# Side-chain substitutions in a minibinder for ribosomal protein bS16

Our target was small ribosomal subunit protein bS16 from Pseudomonadota.

Target sequence: MVVIRLARGGAKKRPFFNIIATDSRNRRDGRFIERVGYYNPVAPEGTAGRLTVNAERLAYWESVGAQLSPTVARLVKTQKAA

Starting binder sequence: HSLAEQKEDIFDMLEDMRMLAYEAKRKVPNNRELMRRLNRFLRKLKRLRRRVERAREISDSIEDEYQGLMEEIVALVLDVHEALQ

Structure prediction before any mutation:
């Protein structure tokens, strides 16, 4: 099963999350099928680099039954509500 | 990759999450509920770090807790943002 989840993506002491599509049994951050976005929680609110989600790729994965983690689902909602 | 490398990757991320938690605490010093949740999160990080330090392998249980903490810290960061709105 494919899941859309957070993974470590930044340099040391520079928190940054990749949003990845990966096999649900793959627990390692460096093994994934595709990166569909990223989230930089230390970037200023409203800056372009704080949250990026490729909506087309996310829609594809959802269409084939991928499950979003609770936090990714919440992040996506914040982008859609804007 | 080696056990030592797997542990180092986990330790790096635990430190990143710890930094996010302290940054969040600085933003809401007078919010008792969020401060309690952030302090509890920091205790979970400390326990997982100690568990990883002692581990002879990185088990599925360790990986699951690690993933759960990544979800939790991002949820906390989002809650702090909402409290500041």
């Amino acid at each position: 099963m494919v899941v859309i989840r957070l993974a470590r993506g930044g340099a040391k002491k520079r928190p940054f999350f990749n949003i990845i599509a990966t096999d649900s049994r793959n627990r390692r951050d460096g093994r994934f099928i595709e990166r569909v976005g990223y989230y930089n929680p230390v970037a200023p609110e409203g800056t372009a680099g704080r949250l990026t989600v490729n909506a087309e790729r996310l829609a594809y994965w959802e269409s084939v039954g991928a499950q979003l983690s609770p936090t990714v689902a919440r992040l996506v909602k914040t982008q859609k509500a804007a | 990759h080696s056990l030592a490398e797997q542990k180092e990757d986990i330790f790096d991320m635990l430190e990143d999450m710890r930094m996010l938690a302290y940054e969040a605490k600085r933003k809401v010093p007078n919010n008792r509920e969020l401060m309690r949740r952030l302090n509890r999160f920091l205790r979970k990080l400390k326990r997982l770090r100690r568990r990883v330090e002692r581990a002879r392998e990185i088990s599925d249980s360790i990986e699951d807790e690690y993933q759960g903490l990544m979800e939790e810290i991002v949820a906390l960061v989002l809650d702090v943002h909402e409290a500041l709105q």

All the structures and binding effects here came from computation, and none was measured.

## 1. D12->H + L20->F

Taken as a whole, the D12->H + L20->F candidate was predicted to bind about as tightly as the starting design, which remained our running best. On binder helix 1, histidine still lay against target K12 but gave up the aspartate's salt bridge. Phenylalanine kept the leucine's contacts with target P15, F17 and P41 and added V42. Loss and gain may have cancelled.

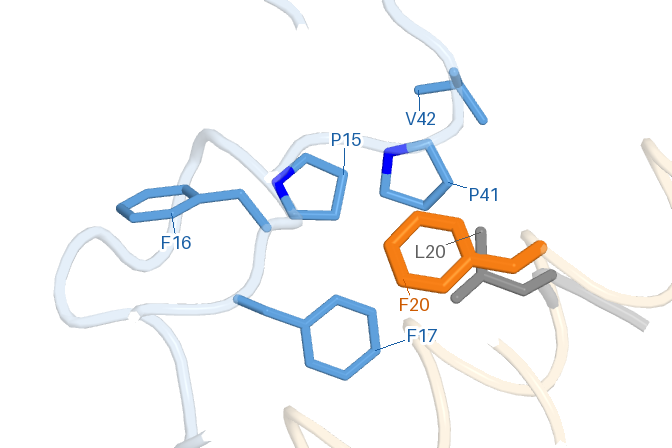
L20->F beside target P15, F17, P41 and V42, with the old side chain gray, the new one orange and target residues blue. In every panel, a dashed line is a polar contact in that particular model; the text goes by what most predictions agree on, which may be fewer bonds.

## 2. E71->V

There was reason to expect that E71->V weakened binding. On binder helix 3, the glutamate had hydrogen-bonded to target S69 and T71, including the T71 backbone. Valine only grazed T71, suggesting that a nonpolar side chain suited this polar spot poorly.

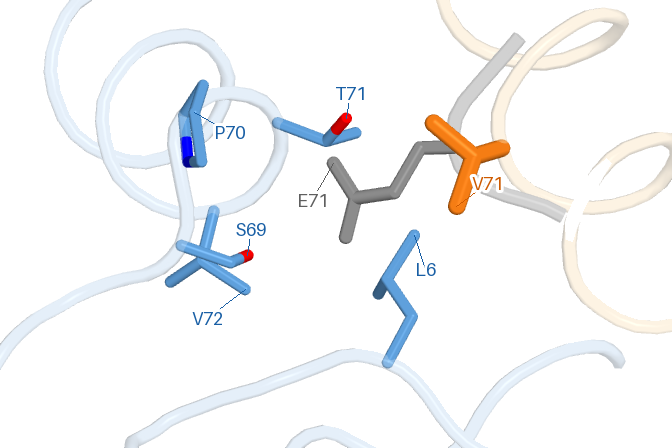
E71->V beside target L6, S69 and T71.

## 3. M70->V + V74->W

By prediction, M70->V + V74->W made a far looser binder than the running best. Shortening binder residue 70 cost its contact with target F17. Binder V74 had nestled among target L6, F17, Y39, T71 and L75, whereas tryptophan reached P41 and lost L75. Either substitution could have done the damage.

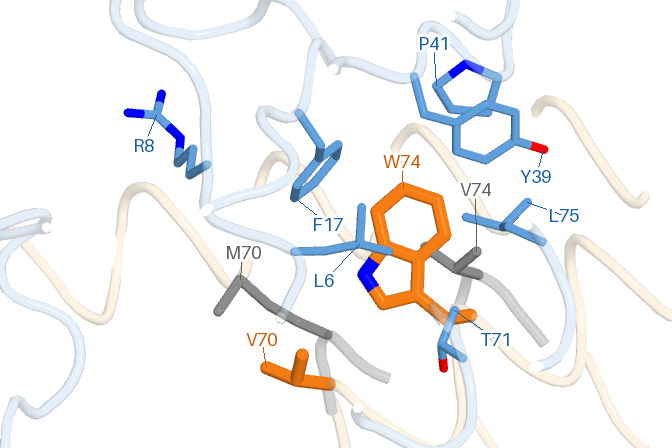
M70->V + V74->W among target L6, F17, Y39, P41 and L75.

## 4. V74->W

With only V74->W put into the binder, predicted affinity fell sharply, so this substitution sufficed for a large loss. Tryptophan again exchanged target L75 for P41. Its double ring was probably too bulky for the largely hydrophobic pocket that had held valine.

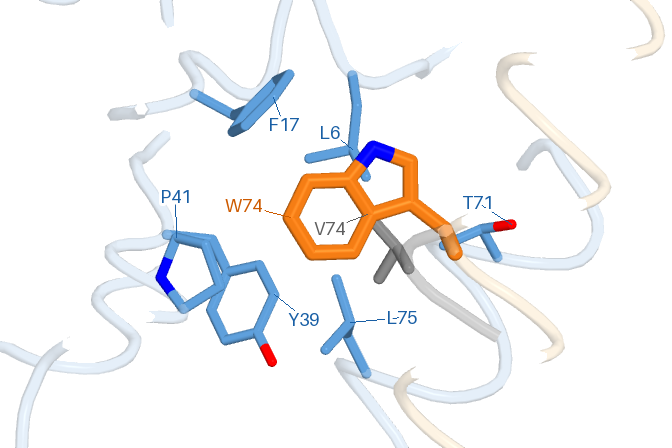
V74->W among target L6, F17, Y39, P41, T71 and L75.

## 5. M19->S + L20->I

Relative to the running best, M19->S + L20->I seemed to leave modelled complex formation unaffected, and we kept the starting design. On binder helix 1, serine lost the methionine's contact with target P15, while isoleucine covered P15, F17 and P41 as leucine had. This patch appeared to tolerate some variation.

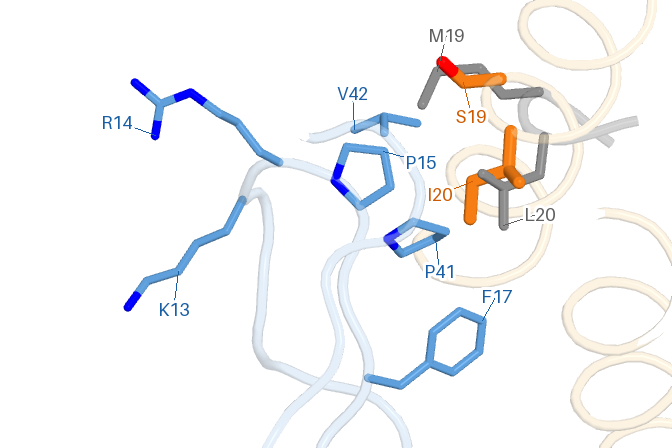
M19->S + L20->I beside target P15, F17 and P41.

## 6. M13->F + E63->Q

Taken as a whole, the M13->F + E63->Q candidate was predicted to bind more tightly, and it became the running best. On binder helix 1, phenylalanine kept the methionine's contacts with target R8 and F17 and added F16, while binder D9 gained a salt bridge to target R8. On helix 3, glutamine touched target R28 as well as the glutamate's partner, R27. Broader aromatic packing was a plausible cause, but the substitutions came together, so neither could claim the gain.

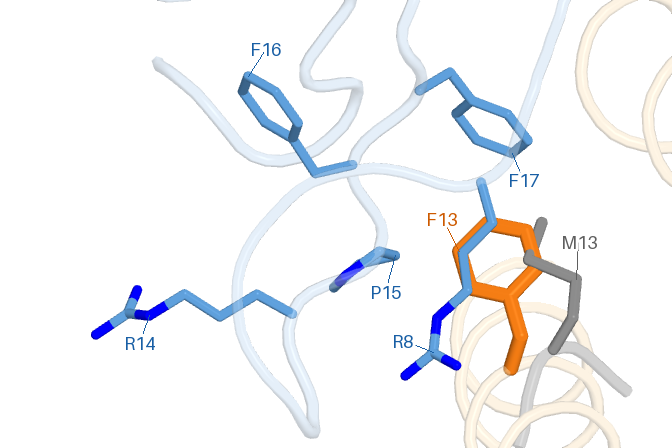
M13->F beside target R8, F16 and F17.

## 7. V74->I

There was reason to expect weaker binding from V74->I. Isoleucine stayed in the pocket but lost target L75, and binder Q67 lost its hydrogen bonds to target R5 and L6. Even one extra carbon may have shifted how helix 3 sat.

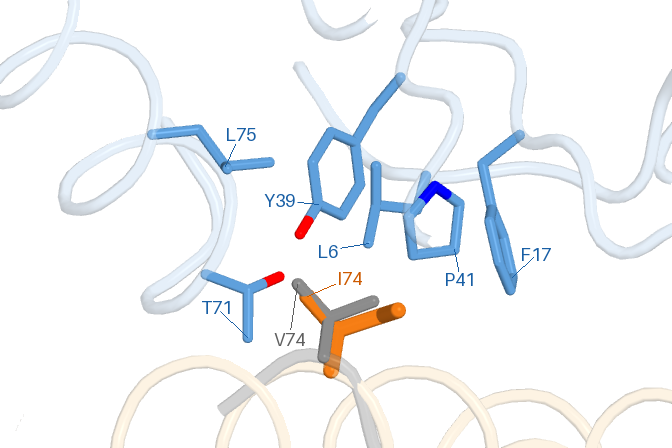
V74->I among target L6, F17, Y39, T71 and L75.

## 8. V74->W

On the updated running best, V74->W again made a far looser binder in the prediction. Tryptophan gained target P41 but lost both F17 and L75, and binder M19 and L20 came away from target P15. Crowding in the pocket apparently disturbed helix 1 too.

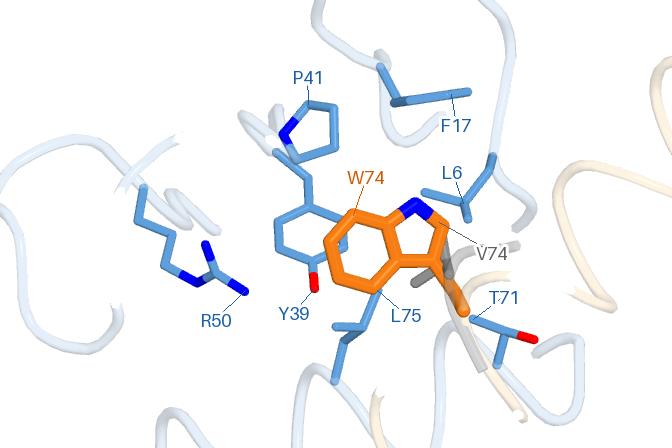
V74->W among target L6, F17, Y39, P41, R50 and L75.

## 9. F13->N

When F13->N went into the binder, computed affinity fell. Asparagine kept contact with target R8 and hydrogen-bonded to it, but lost F16 and F17, and binder D9 lost its salt bridge. One polar bond seemed poor payment for packing against two aromatic residues.

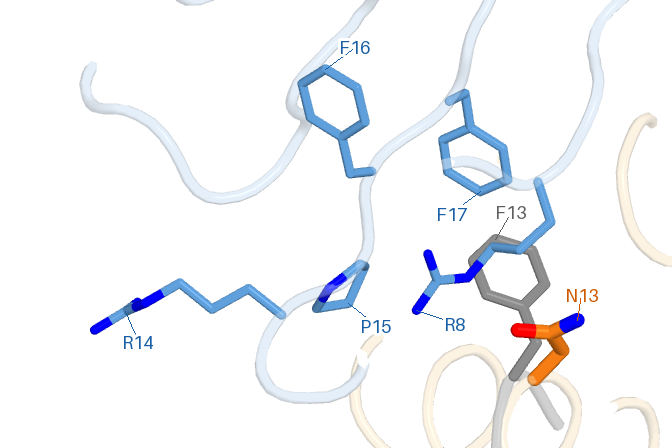
F13->N beside target R8, F16 and F17.

## 10. V74->L + D79->Y

Relative to the running best, V74->L + D79->Y seemed to strongly disfavor the modelled complex. Leucine reached target P41 at the expense of T71 and L75. Farther along binder helix 3, tyrosine merely brushed target R74, where aspartate had formed a salt bridge. Poorer fit and lost charge pairing could both have contributed.

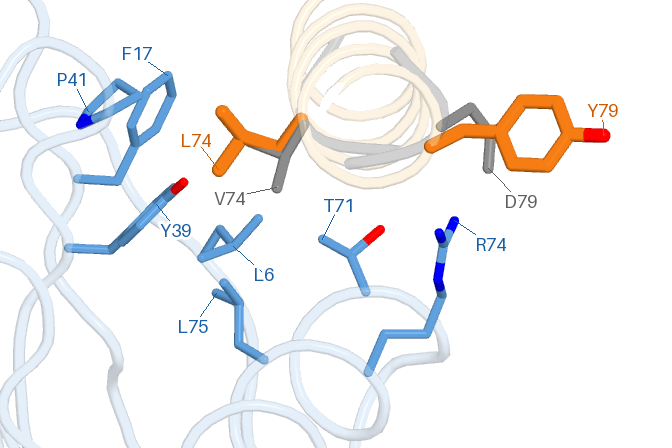
V74->L + D79->Y beside target P41, T71, R74 and L75.

## 11. M70->K

Taken alone, M70->K was predicted to tighten binding, and it joined F13 and Q63 in the running best. Methionine had rested against target A7 and F17. Lysine kept F17 and formed a salt bridge with target D29, although its charge also came close to target R5. Its long carbon chain presumably preserved the packing while the attraction outweighed the repulsion.

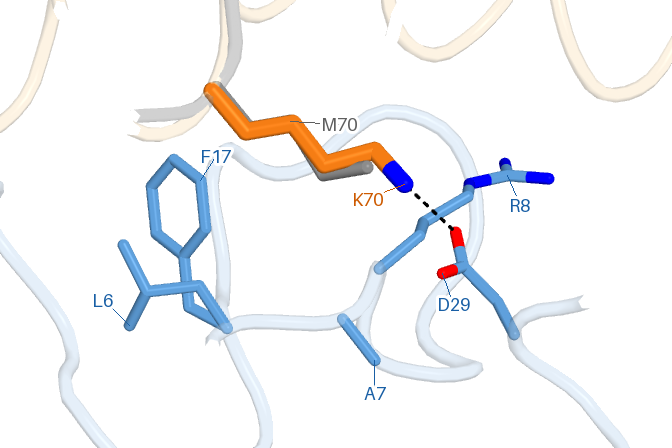
M70->K beside target A7, F17 and D29.

## 12. D16->N + E71->D

There was reason to expect neither stronger nor weaker binding from D16->N + E71->D, so the running best stood. On binder helix 1, asparagine kept a hydrogen bond to the backbone of target R14 and added one to that of K13. The shorter acid at binder position 71 lost the bonds to target S69 and T71. Perhaps the substitutions offset each other, or perhaps keeping the negative charge was enough.

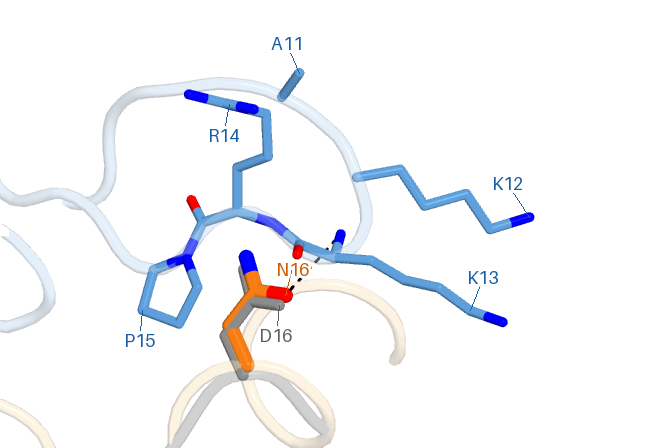
D16->N beside target K13, R14 and P15.

## 13. Q67->L

Q67->L likely made a looser binder, according to the prediction. On binder helix 3, glutamine had hydrogen-bonded to target R5 and the backbone of L6. Leucine could only lean against R5, which suggested that the amide's bonds mattered.

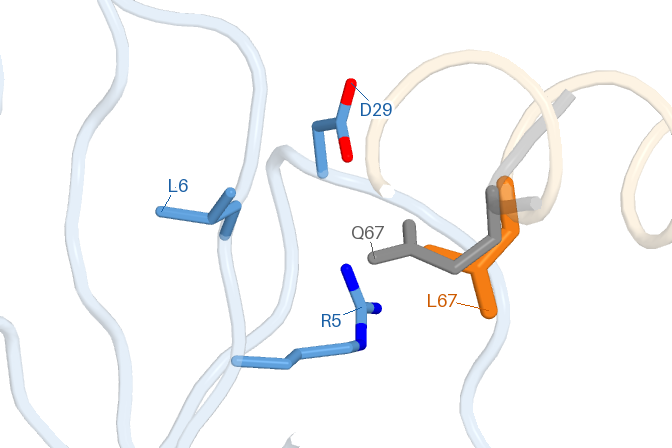
Q67->L beside target R5, L6 and D29.

## 14. Q63->W + E71->L

When Q63->W + E71->L went into the binder, predicted affinity dropped steeply. Tryptophan hardly reached target R27, against which glutamine had rested. Leucine touched target R28 but lost all the glutamate's bonds to S69 and T71. That echoed E71->V, although the tryptophan may have shared the blame.

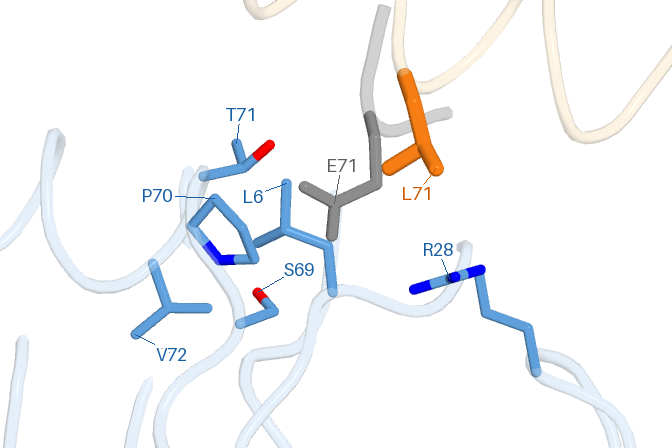
E71->L beside target R28, S69 and T71.

## 15. E71->D + L78->V

Relative to the running best, E71->D + L78->V seemed to disfavor the modelled complex. Aspartate still touched target T71, but only its backbone made a hydrogen bond. Two turns along helix 3, valine kept target R74 and lost L75. Both side chains may have been too short, though their effects were not separated.

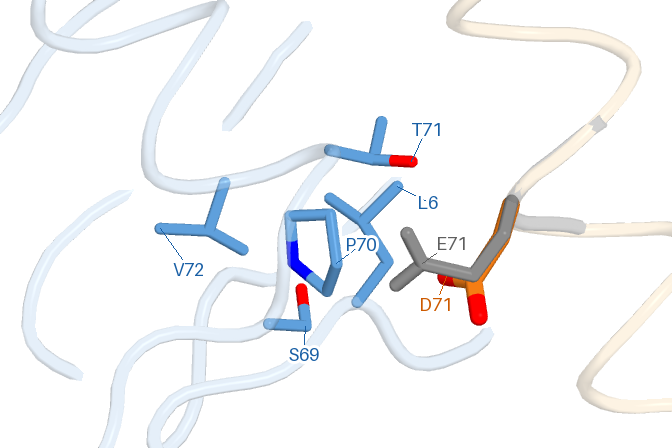
E71->D beside target L6, S69 and T71.

## 16. Y66->F

Taken alone, the Y66->F candidate was predicted to bind less tightly than the running best. The tyrosine on binder helix 3 had only skimmed target R8 and D29, and phenylalanine made no lasting contact. Such faint contacts did not explain the loss.

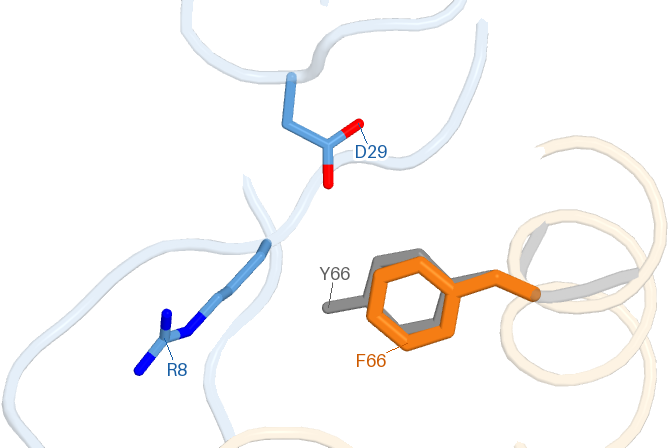
Y66->F near target R8 and D29.

## 17. D16->P

There was reason to expect stronger binding from D16->P, and it was carried forward. Proline gave up the aspartate's hydrogen bond to the backbone of target R14 but still lay against K13, R14 and P15, while binder E71 gained contact with target L6. The compact ring may have fitted this loop well, though the contacts left the cause uncertain.

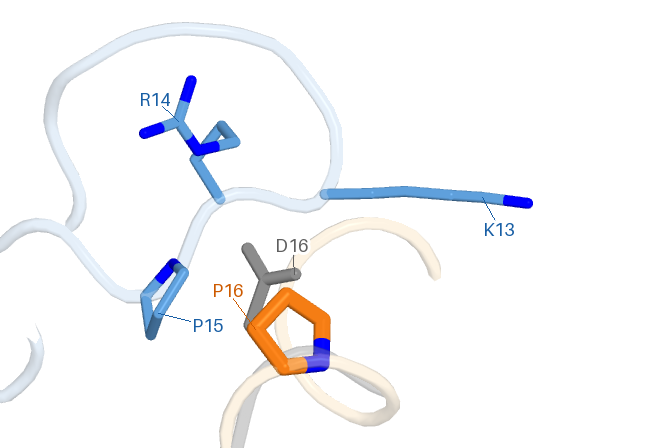
D16->P beside target K13, R14 and P15.

## The final design and what the predictions favored

The best design overall was candidate 17, which carried M13->F + D16->P + E63->Q + M70->K. It was predicted to bind far better than the start, with a confidently modelled interface.

Final binder sequence: HSLAEQKEDIFDFLEPMRMLAYEAKRKVPNNRELMRRLNRFLRKLKRLRRRVERAREISDSIQDEYQGLKEEIVALVLDVHEALQ

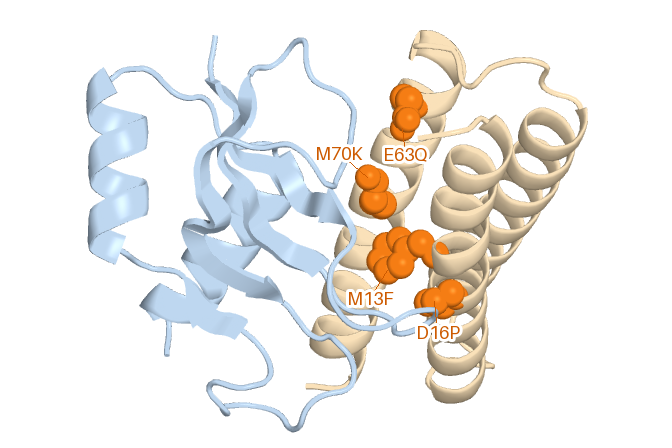
The final complex, with the target pale blue, the binder pale orange and side chains that differ from the start as orange spheres.

So what did this target want? On binder helix 1, the predictions favored an aromatic ring at position 13, against target R8, F16 and F17, and proline at 16, against the loop from target K13 to P15. Position 20 accepted several hydrophobic side chains, at least in paired substitutions.

On helix 3, they favored a small valine at 74, in the pocket lined by target L6, F17, Y39 and L75, with polar partners nearby: glutamine at 67 for target R5 and the L6 backbone, lysine at 70 for target D29, and an acid at 71 for target S69 and T71. They also supported keeping binder Y66 and, less directly, Q63, L78 and D79.

Above all, the predictions argued against enlarging binder V74. They also disfavored a small polar residue in place of binder F13 and nonpolar side chains at positions 67 and 71.